Side-chain edits in a minibinder against TsaE

The starting design is a 75-residue minibinder that lays an edge strand along the first strand of its target, the tRNA threonylcarbamoyladenosine biosynthesis protein TsaE from Bacteroidota. All structures and binding effects here are computed, not measured.

Target: MLTTVLLRKPAEALSIARLILQCHAERRVFAFRGELGAGKTTLIKAFCAALGVEDHTSSPSFAIVNEYRTQNGPVHHFDLYRLRSPEELEGIGFTEYVDSGSYCFVEWPELAADLLPQETLVIHMELSATGVRTLRMAAGPVPYLAGPLSPTPPTTA

Starting design: HMKTLYEQFVELALEAYENKEPPVIYPFDGILVAVFIAKNPDGKLDLVIVNKKDFDEDLEEERSQGFDVDGISLN

Co-folded model of the target and the binder:
Amino acid sequence: MLTTVLLRKPAEALSIARLILQCHAERRVFAFRGELGAGKTTLIKAFCAALGVEDHTSSPSFAIVNEYRTQNGPVHHFDLYRLRSPEELEGIGFTEYVDSGSYCFVEWPELAADLLPQETLVIHMELSATGVRTLRMAAGPVPYLAGPLSPTPPTTA
Amino acid sequence: HMKTLYEQFVELALEAYENKEPPVIYPFDGILVAVFIAKNPDGKLDLVIVNKKDFDEDLEEERSQGFDVDGISLN
């Protein structure tokens, strides 16, 4: 079953992040899809704040990953937008992060699809013409992500 | 034992949906959320969660415009 959460006002982001974390309290890896400008980084800041990250969170676009400290351990924020291949993911030890039991928030997760744990929560973000953000999410391997429902390439077989 | 909050929402919302009852109102983090089942444009069922205040504002706007929300009576 898909879950749709409406985020009507930016001030609601922290409570909504807390809600999602409690709805999925067993999960540690969260993947965020959506077009540029959908608000992925802003929502991840709210998730980080909900987990006790106190200061300056930003997209790690050049560093690929930022690590933030909390009283309950590290939180990792990935931005995979600039990566070209899965080999670059292995070079930064991506699998070690997502299998570590620490919270991982991953922007632009498409390149990492085969490396993400099955328990990853994938959140697809859209911004409507009226300024309402829609968060659509499903547990497990992610058939709801935009694009083909099948992992089989549509034209190369 | 431990049902997640997600599992609780699905159970409550599905029961309300099948009985044609209003959205479940659930207190969380100092706010109220409306939790309900809605049919997507593709005909599949989604769990929907929205701030009750926003949900009530949308309903009041629809009533003032003479629009009915699928015949659902909301409190």

Binder L47 and I49, in strand 3, pair with the backbone of target L2, T4 and L6. Binder helix 1 and F28 cover the target helix around L19, Q22 and C23. On the flanks, binder D29 forms a salt bridge with target R18, and binder D54, E57 and D58 meet target R8 and K9. Each mutant is compared with the parent sequence, meaning the best design so far.

1. Y to L at position 6 comes with L to A at position 45. Binder Y6, in helix 1, rests on target C23, while binder L45, in strand 3, grazes target M1 and L2. Predicted binding is preserved. The pose shifts but both contacts survive, suggesting that neither needs the larger side chain. The parent sequence stays.

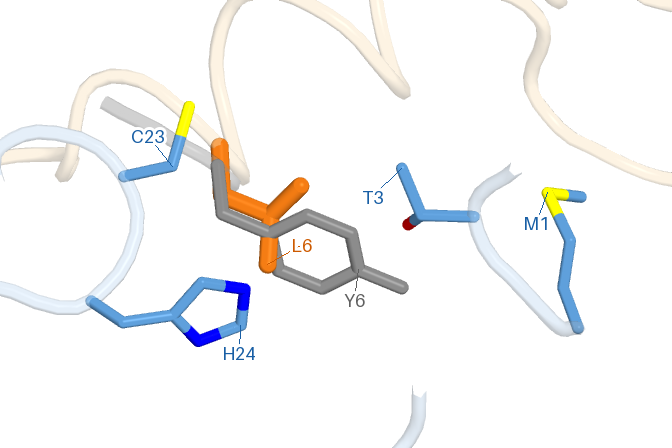
Y to L at position 6, with the old side chain gray, the new one orange and target M1, T3, C23 and H24 blue. Here and below, any dashes link polar atoms that lie close in one sampled model; a bond that most other predictions lack is treated as absent in the text.

2. V to M at position 50 is paired with D to K at position 54. Binder V50, in strand 3, touches target L6, and binder loop residue D54 bridges to target K9. Following these edits, the modelled complex shows impaired binding, so both are dropped. Methionine still reaches target L6, but target K9 loses its bridges to binder positions 54 and 57. Repulsion between the lysines is a likely cause, though neither edit is tested alone.

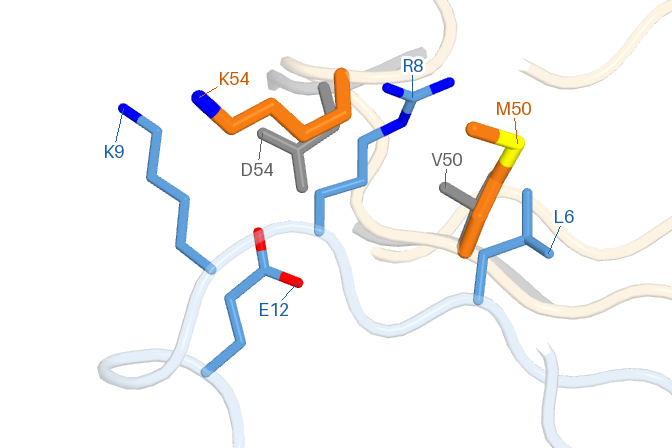
D to K at position 54 and V to M at position 50, with target L6, R8, K9 and E12.

3. V to F at position 33 replaces a strand 2 residue with no stable target contact. This sequence is predicted to bind more tightly and becomes the parent sequence. The ring reaches target I16 and L19, probably filling hydrophobic space that valine cannot. As the pose adjusts, binder Y26 also settles on target L19.

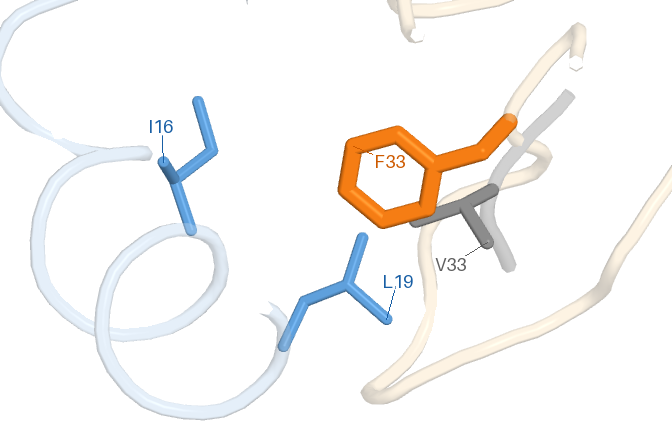
V to F at position 33, with target I16 and L19.

4. V to Y at position 69 and I to F at position 72 alter two loop residues, of which only the isoleucine contacts the target, at L6. Introducing them keeps the predicted affinity, and neither is retained. Tyrosine brushes target L6 while phenylalanine loses it, so the extra bulk seems to add little.

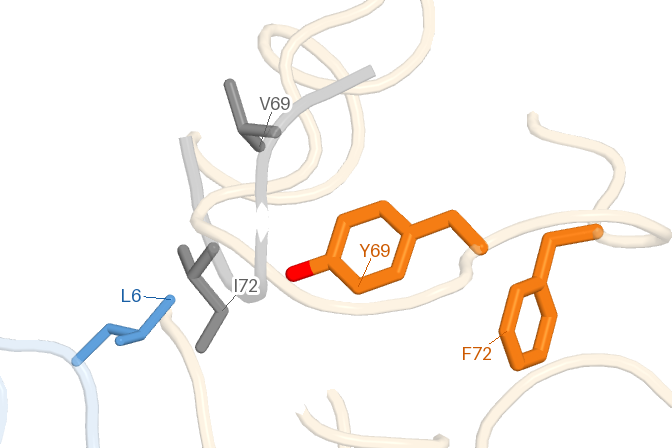
V to Y at position 69 and I to F at position 72 near target L6, with the old binder overlaid on the new pose.

5. F to L at position 28 trims a strand 1 side chain lying against target R18, L19 and Q22. The computed call is unchanged binding, so phenylalanine stays. Leucine holds target R18 and L19, and a new hydrogen bond from binder Y26 to target Q22 may make up the difference.

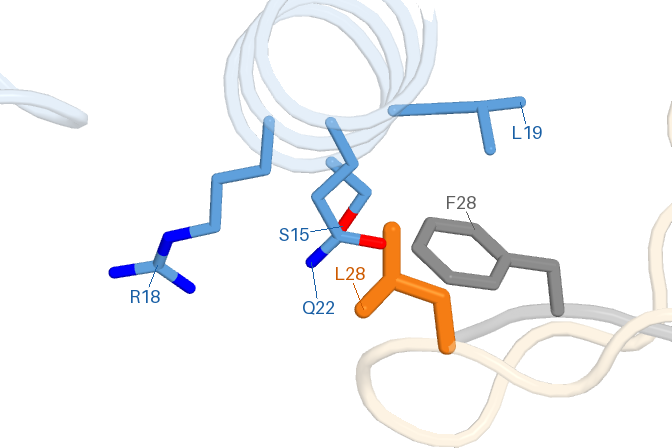
F to L at position 28, with target S15, R18, L19 and Q22.

6. P to T at position 23 changes a loop residue with no lasting hold on the target. Predicted binding is diminished, and proline stays. Threonine makes no steady contact either, but binder Y26 leaves target L19 and binder I31 leaves target E12. Proline's rigidity may help position the neighbouring strands.

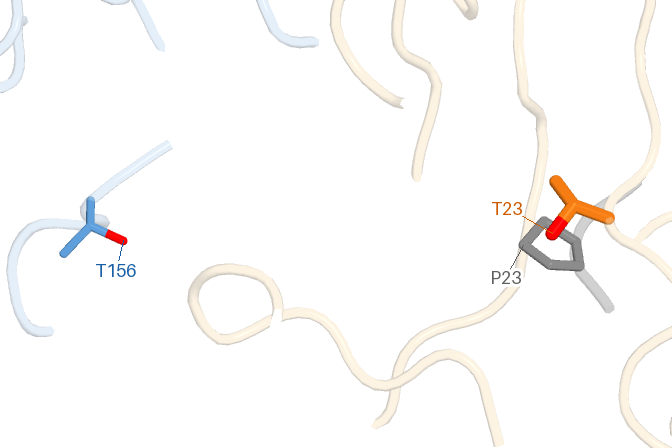
P to T at position 23, with target T156.

7. S to D at position 73 adds a charge at a loop site off the interface. The modelled complex shows unchanged binding, and the edit is left out. Aspartate also finds no partner, which probably explains the tie.

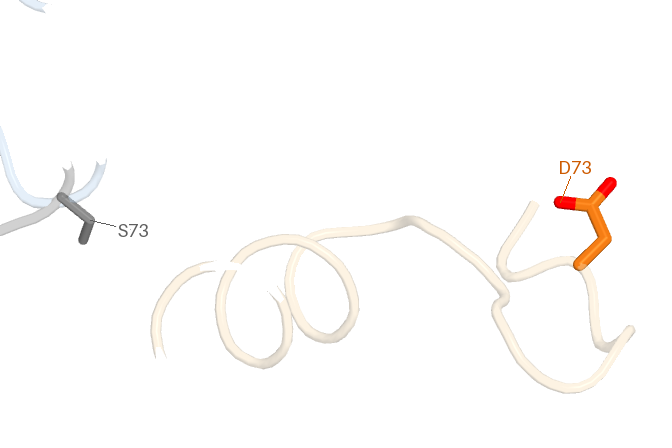
S to D at position 73, with the old binder overlaid on the new pose and no target residue nearby.

8. L to S at position 47 comes with F to N at position 55. Binder L47 sits in the paired strand against target T3, whereas binder F55, in helix 2, has no regular target contact. This sequence is predicted to bind far more loosely and is discarded. Serine keeps the backbone pairing and hydrogen bonds to target T3, and asparagine stays off the target. Losing two hydrophobic side chains may weaken the interface packing or the binder's own fold, but their effects cannot be separated.

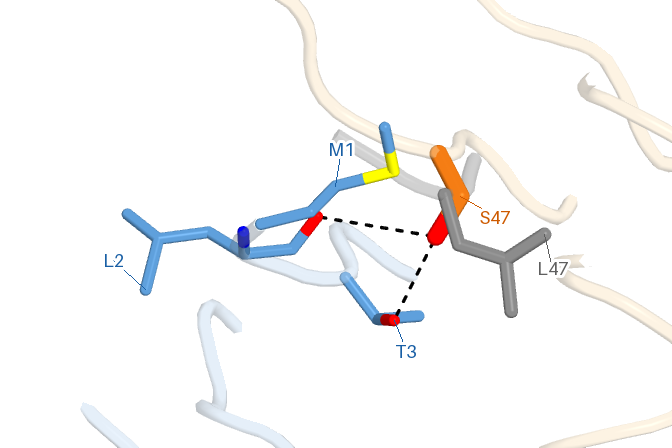
L to S at position 47, with target M1, L2 and T3.

9. D to Y at position 46 replaces a strand 3 residue that touches target P151 in the parent sequence. Introducing it leaves the expected affinity about level, so aspartate stays. Tyrosine lies on target L2 and T4, a gain perhaps offset by binder Y26 slipping off target L19.

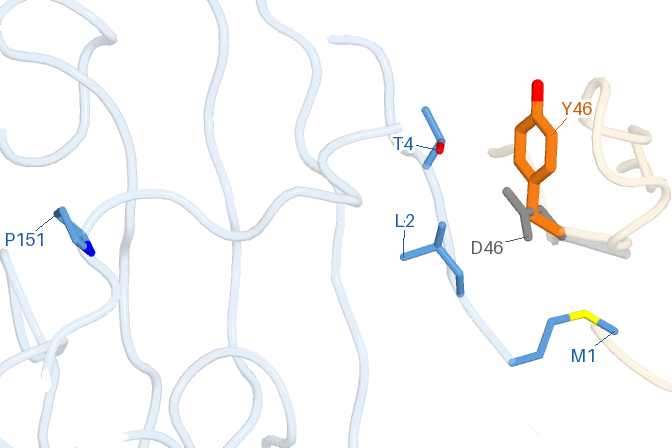
D to Y at position 46, with target M1, L2, T4 and P151.

10. V to Y at position 50 and I to E at position 72 change two residues that touch target L6. The predicted call is unchanged binding, and neither carries forward. Tyrosine keeps that contact and glutamate loses it, suggesting that position 50 accepts bulk and the contact from position 72 is dispensable.

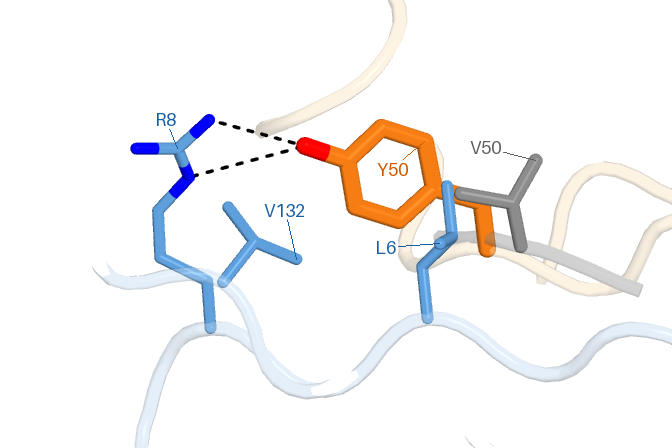
V to Y at position 50, with target L6, R8 and V132.

11. F to E at position 33 swaps the ring on target I16 and L19 for a carboxylate. Predicted binding is greatly diminished, and phenylalanine stays. No reliable pose emerges, so new contacts cannot be described. The likely problem is burying a charge against hydrophobic side chains.

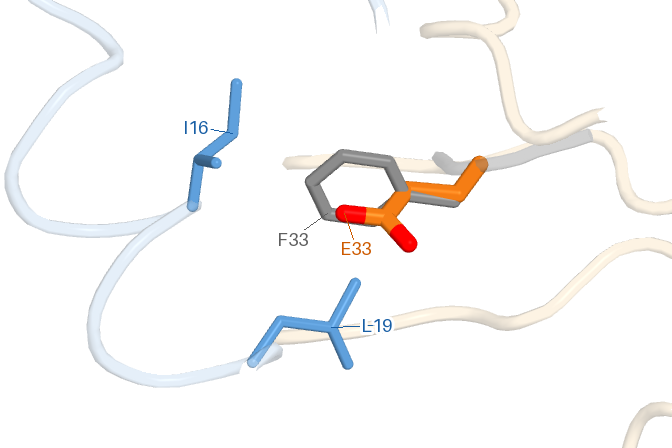
F to E at position 33, placed on the earlier design's pose beside target I16 and L19.

12. L to A at position 45, now alone, shortens the side chain that skims target M1 and L2. Afterwards the modelled complex binds about as before, and the parent sequence stands. Alanine makes the same faint contact, so leucine probably contributes little.

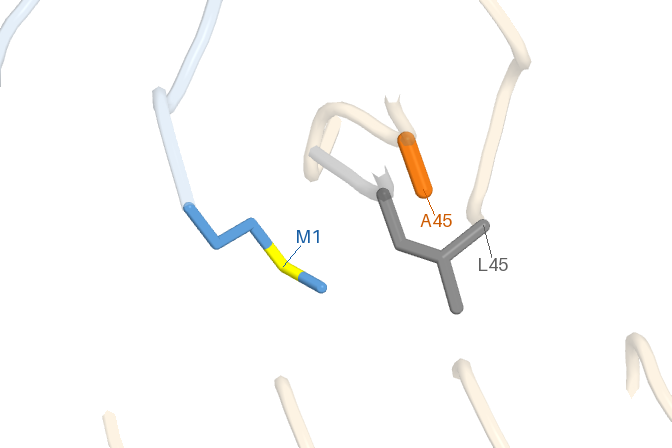
L to A at position 45, with target M1.

13. Y to L at position 26 accompanies L to Y at position 59. Binder Y26, in strand 1, leans on target L19, and binder L59, in helix 2, just reaches target T156. This sequence is predicted to bind more loosely and is dropped. Neither replacement holds a target contact. Reduced cover of target L19 is a plausible cause, though position 59 may share the blame.

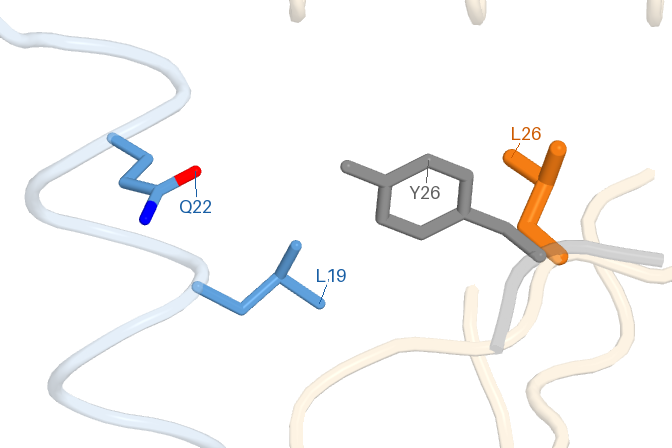
Y to L at position 26, with target L19 and Q22.

14. Y to P at position 26 is combined with D to E at position 68. The tyrosine touches target L19, while the loop aspartate has no steady partner on the target. Introducing the pair sharply lowers predicted affinity, so neither is kept. Neither new residue engages the target, and binder D29 loses its hydrogen bond to target S15. Proline, lacking a backbone NH, may distort strand 1, although its effect is not isolated.

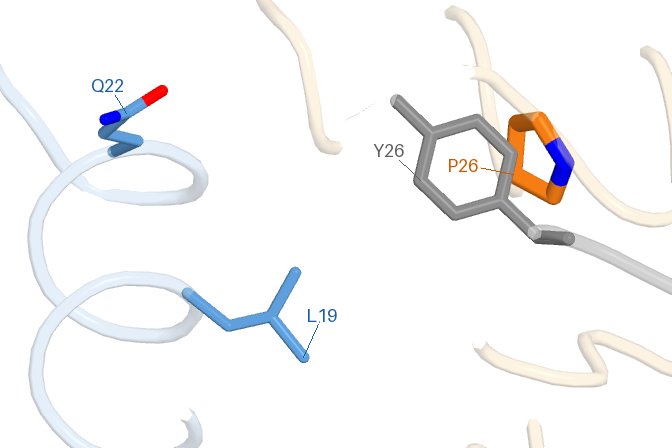
Y to P at position 26, with target L19 and Q22.

15. S to Q at position 73 revisits the loop serine outside the interface. The computed call is unchanged binding, and serine stays. Glutamine, like aspartate, remains clear of the target, so this site appears tolerant.

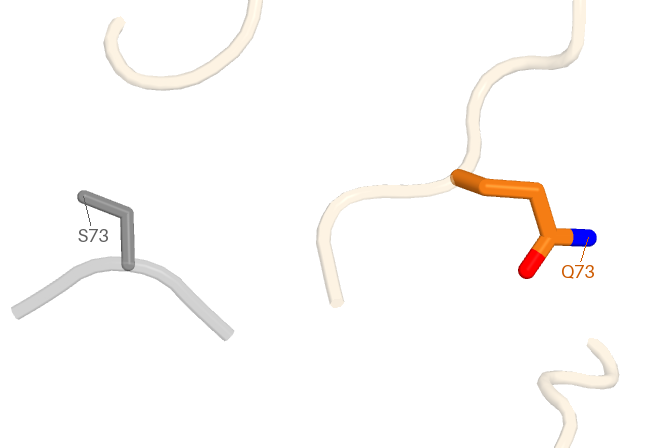
S to Q at position 73, with the old binder overlaid on the new pose and no target residue in range.

16. Y to Q at position 6 comes with P to K at position 41. Binder Y6 now rests on target C23 and H24, while binder loop residue P41 has no stable target contact. Predicted binding is enhanced, and both edits are kept. Glutamine retains those contacts and hydrogen bonds to target T3, and lysine stays unengaged. In the shifted pose, binder E57 bridges to target R8 and binder D58 touches target L6. These gains may act together, but neither edit can claim the credit, and tyrosine also bonds to target T3 in mutants 8 and 13.

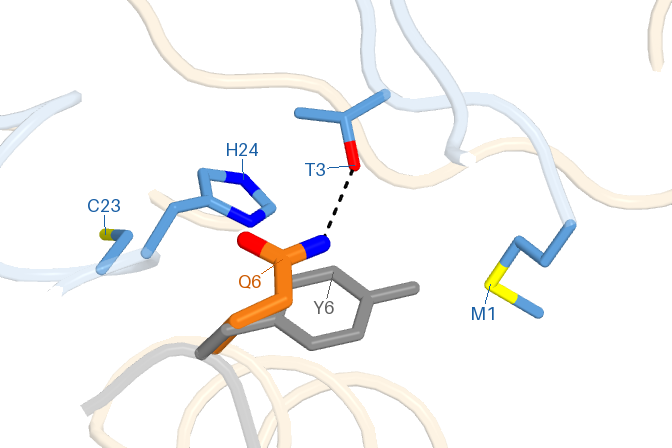
Y to Q at position 6, with target M1, T3, C23 and H24.

The best design overall is mutant 16, which carries Q6, F33 and K41 and is predicted to bind far better than the start.

Final design: HMKTLQEQFVELALEAYENKEPPVIYPFDGILFAVFIAKNKDGKLDLVIVNKKDFDEDLEEERSQGFDVDGISLN

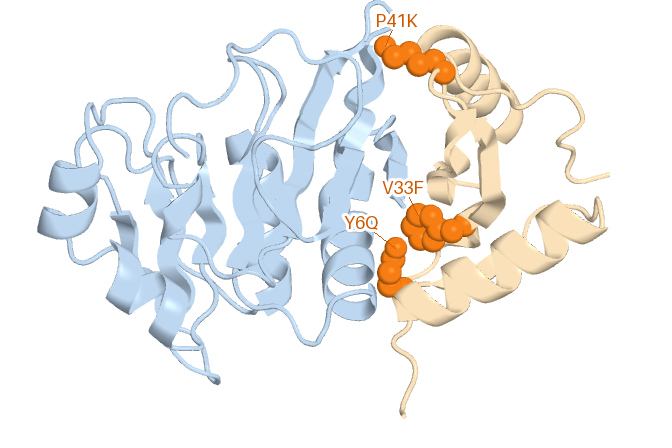
The final complex, with the target pale blue, the binder pale orange and side chains that differ from the start as orange spheres.

For this target, the predictions favor a binder strand with hydrophobic L47 and I49 paired along target L2 to L6. They also favor nonpolar cover of target I16, L19 and C23 by binder F9, Y26, F or L at position 28, and especially F33. Glutamine suits binder position 6, at least alongside K41, and acidic side chains at binder positions 29, 54, 57 and 58 complement target R18, K9 and R8. The predictions argue against a negative charge at binder position 33 and threonine in place of binder P23. With less certainty, because those edits come in pairs, they also disfavor lysine at position 54, leucine or proline at position 26, and polar replacements at positions 47 and 55.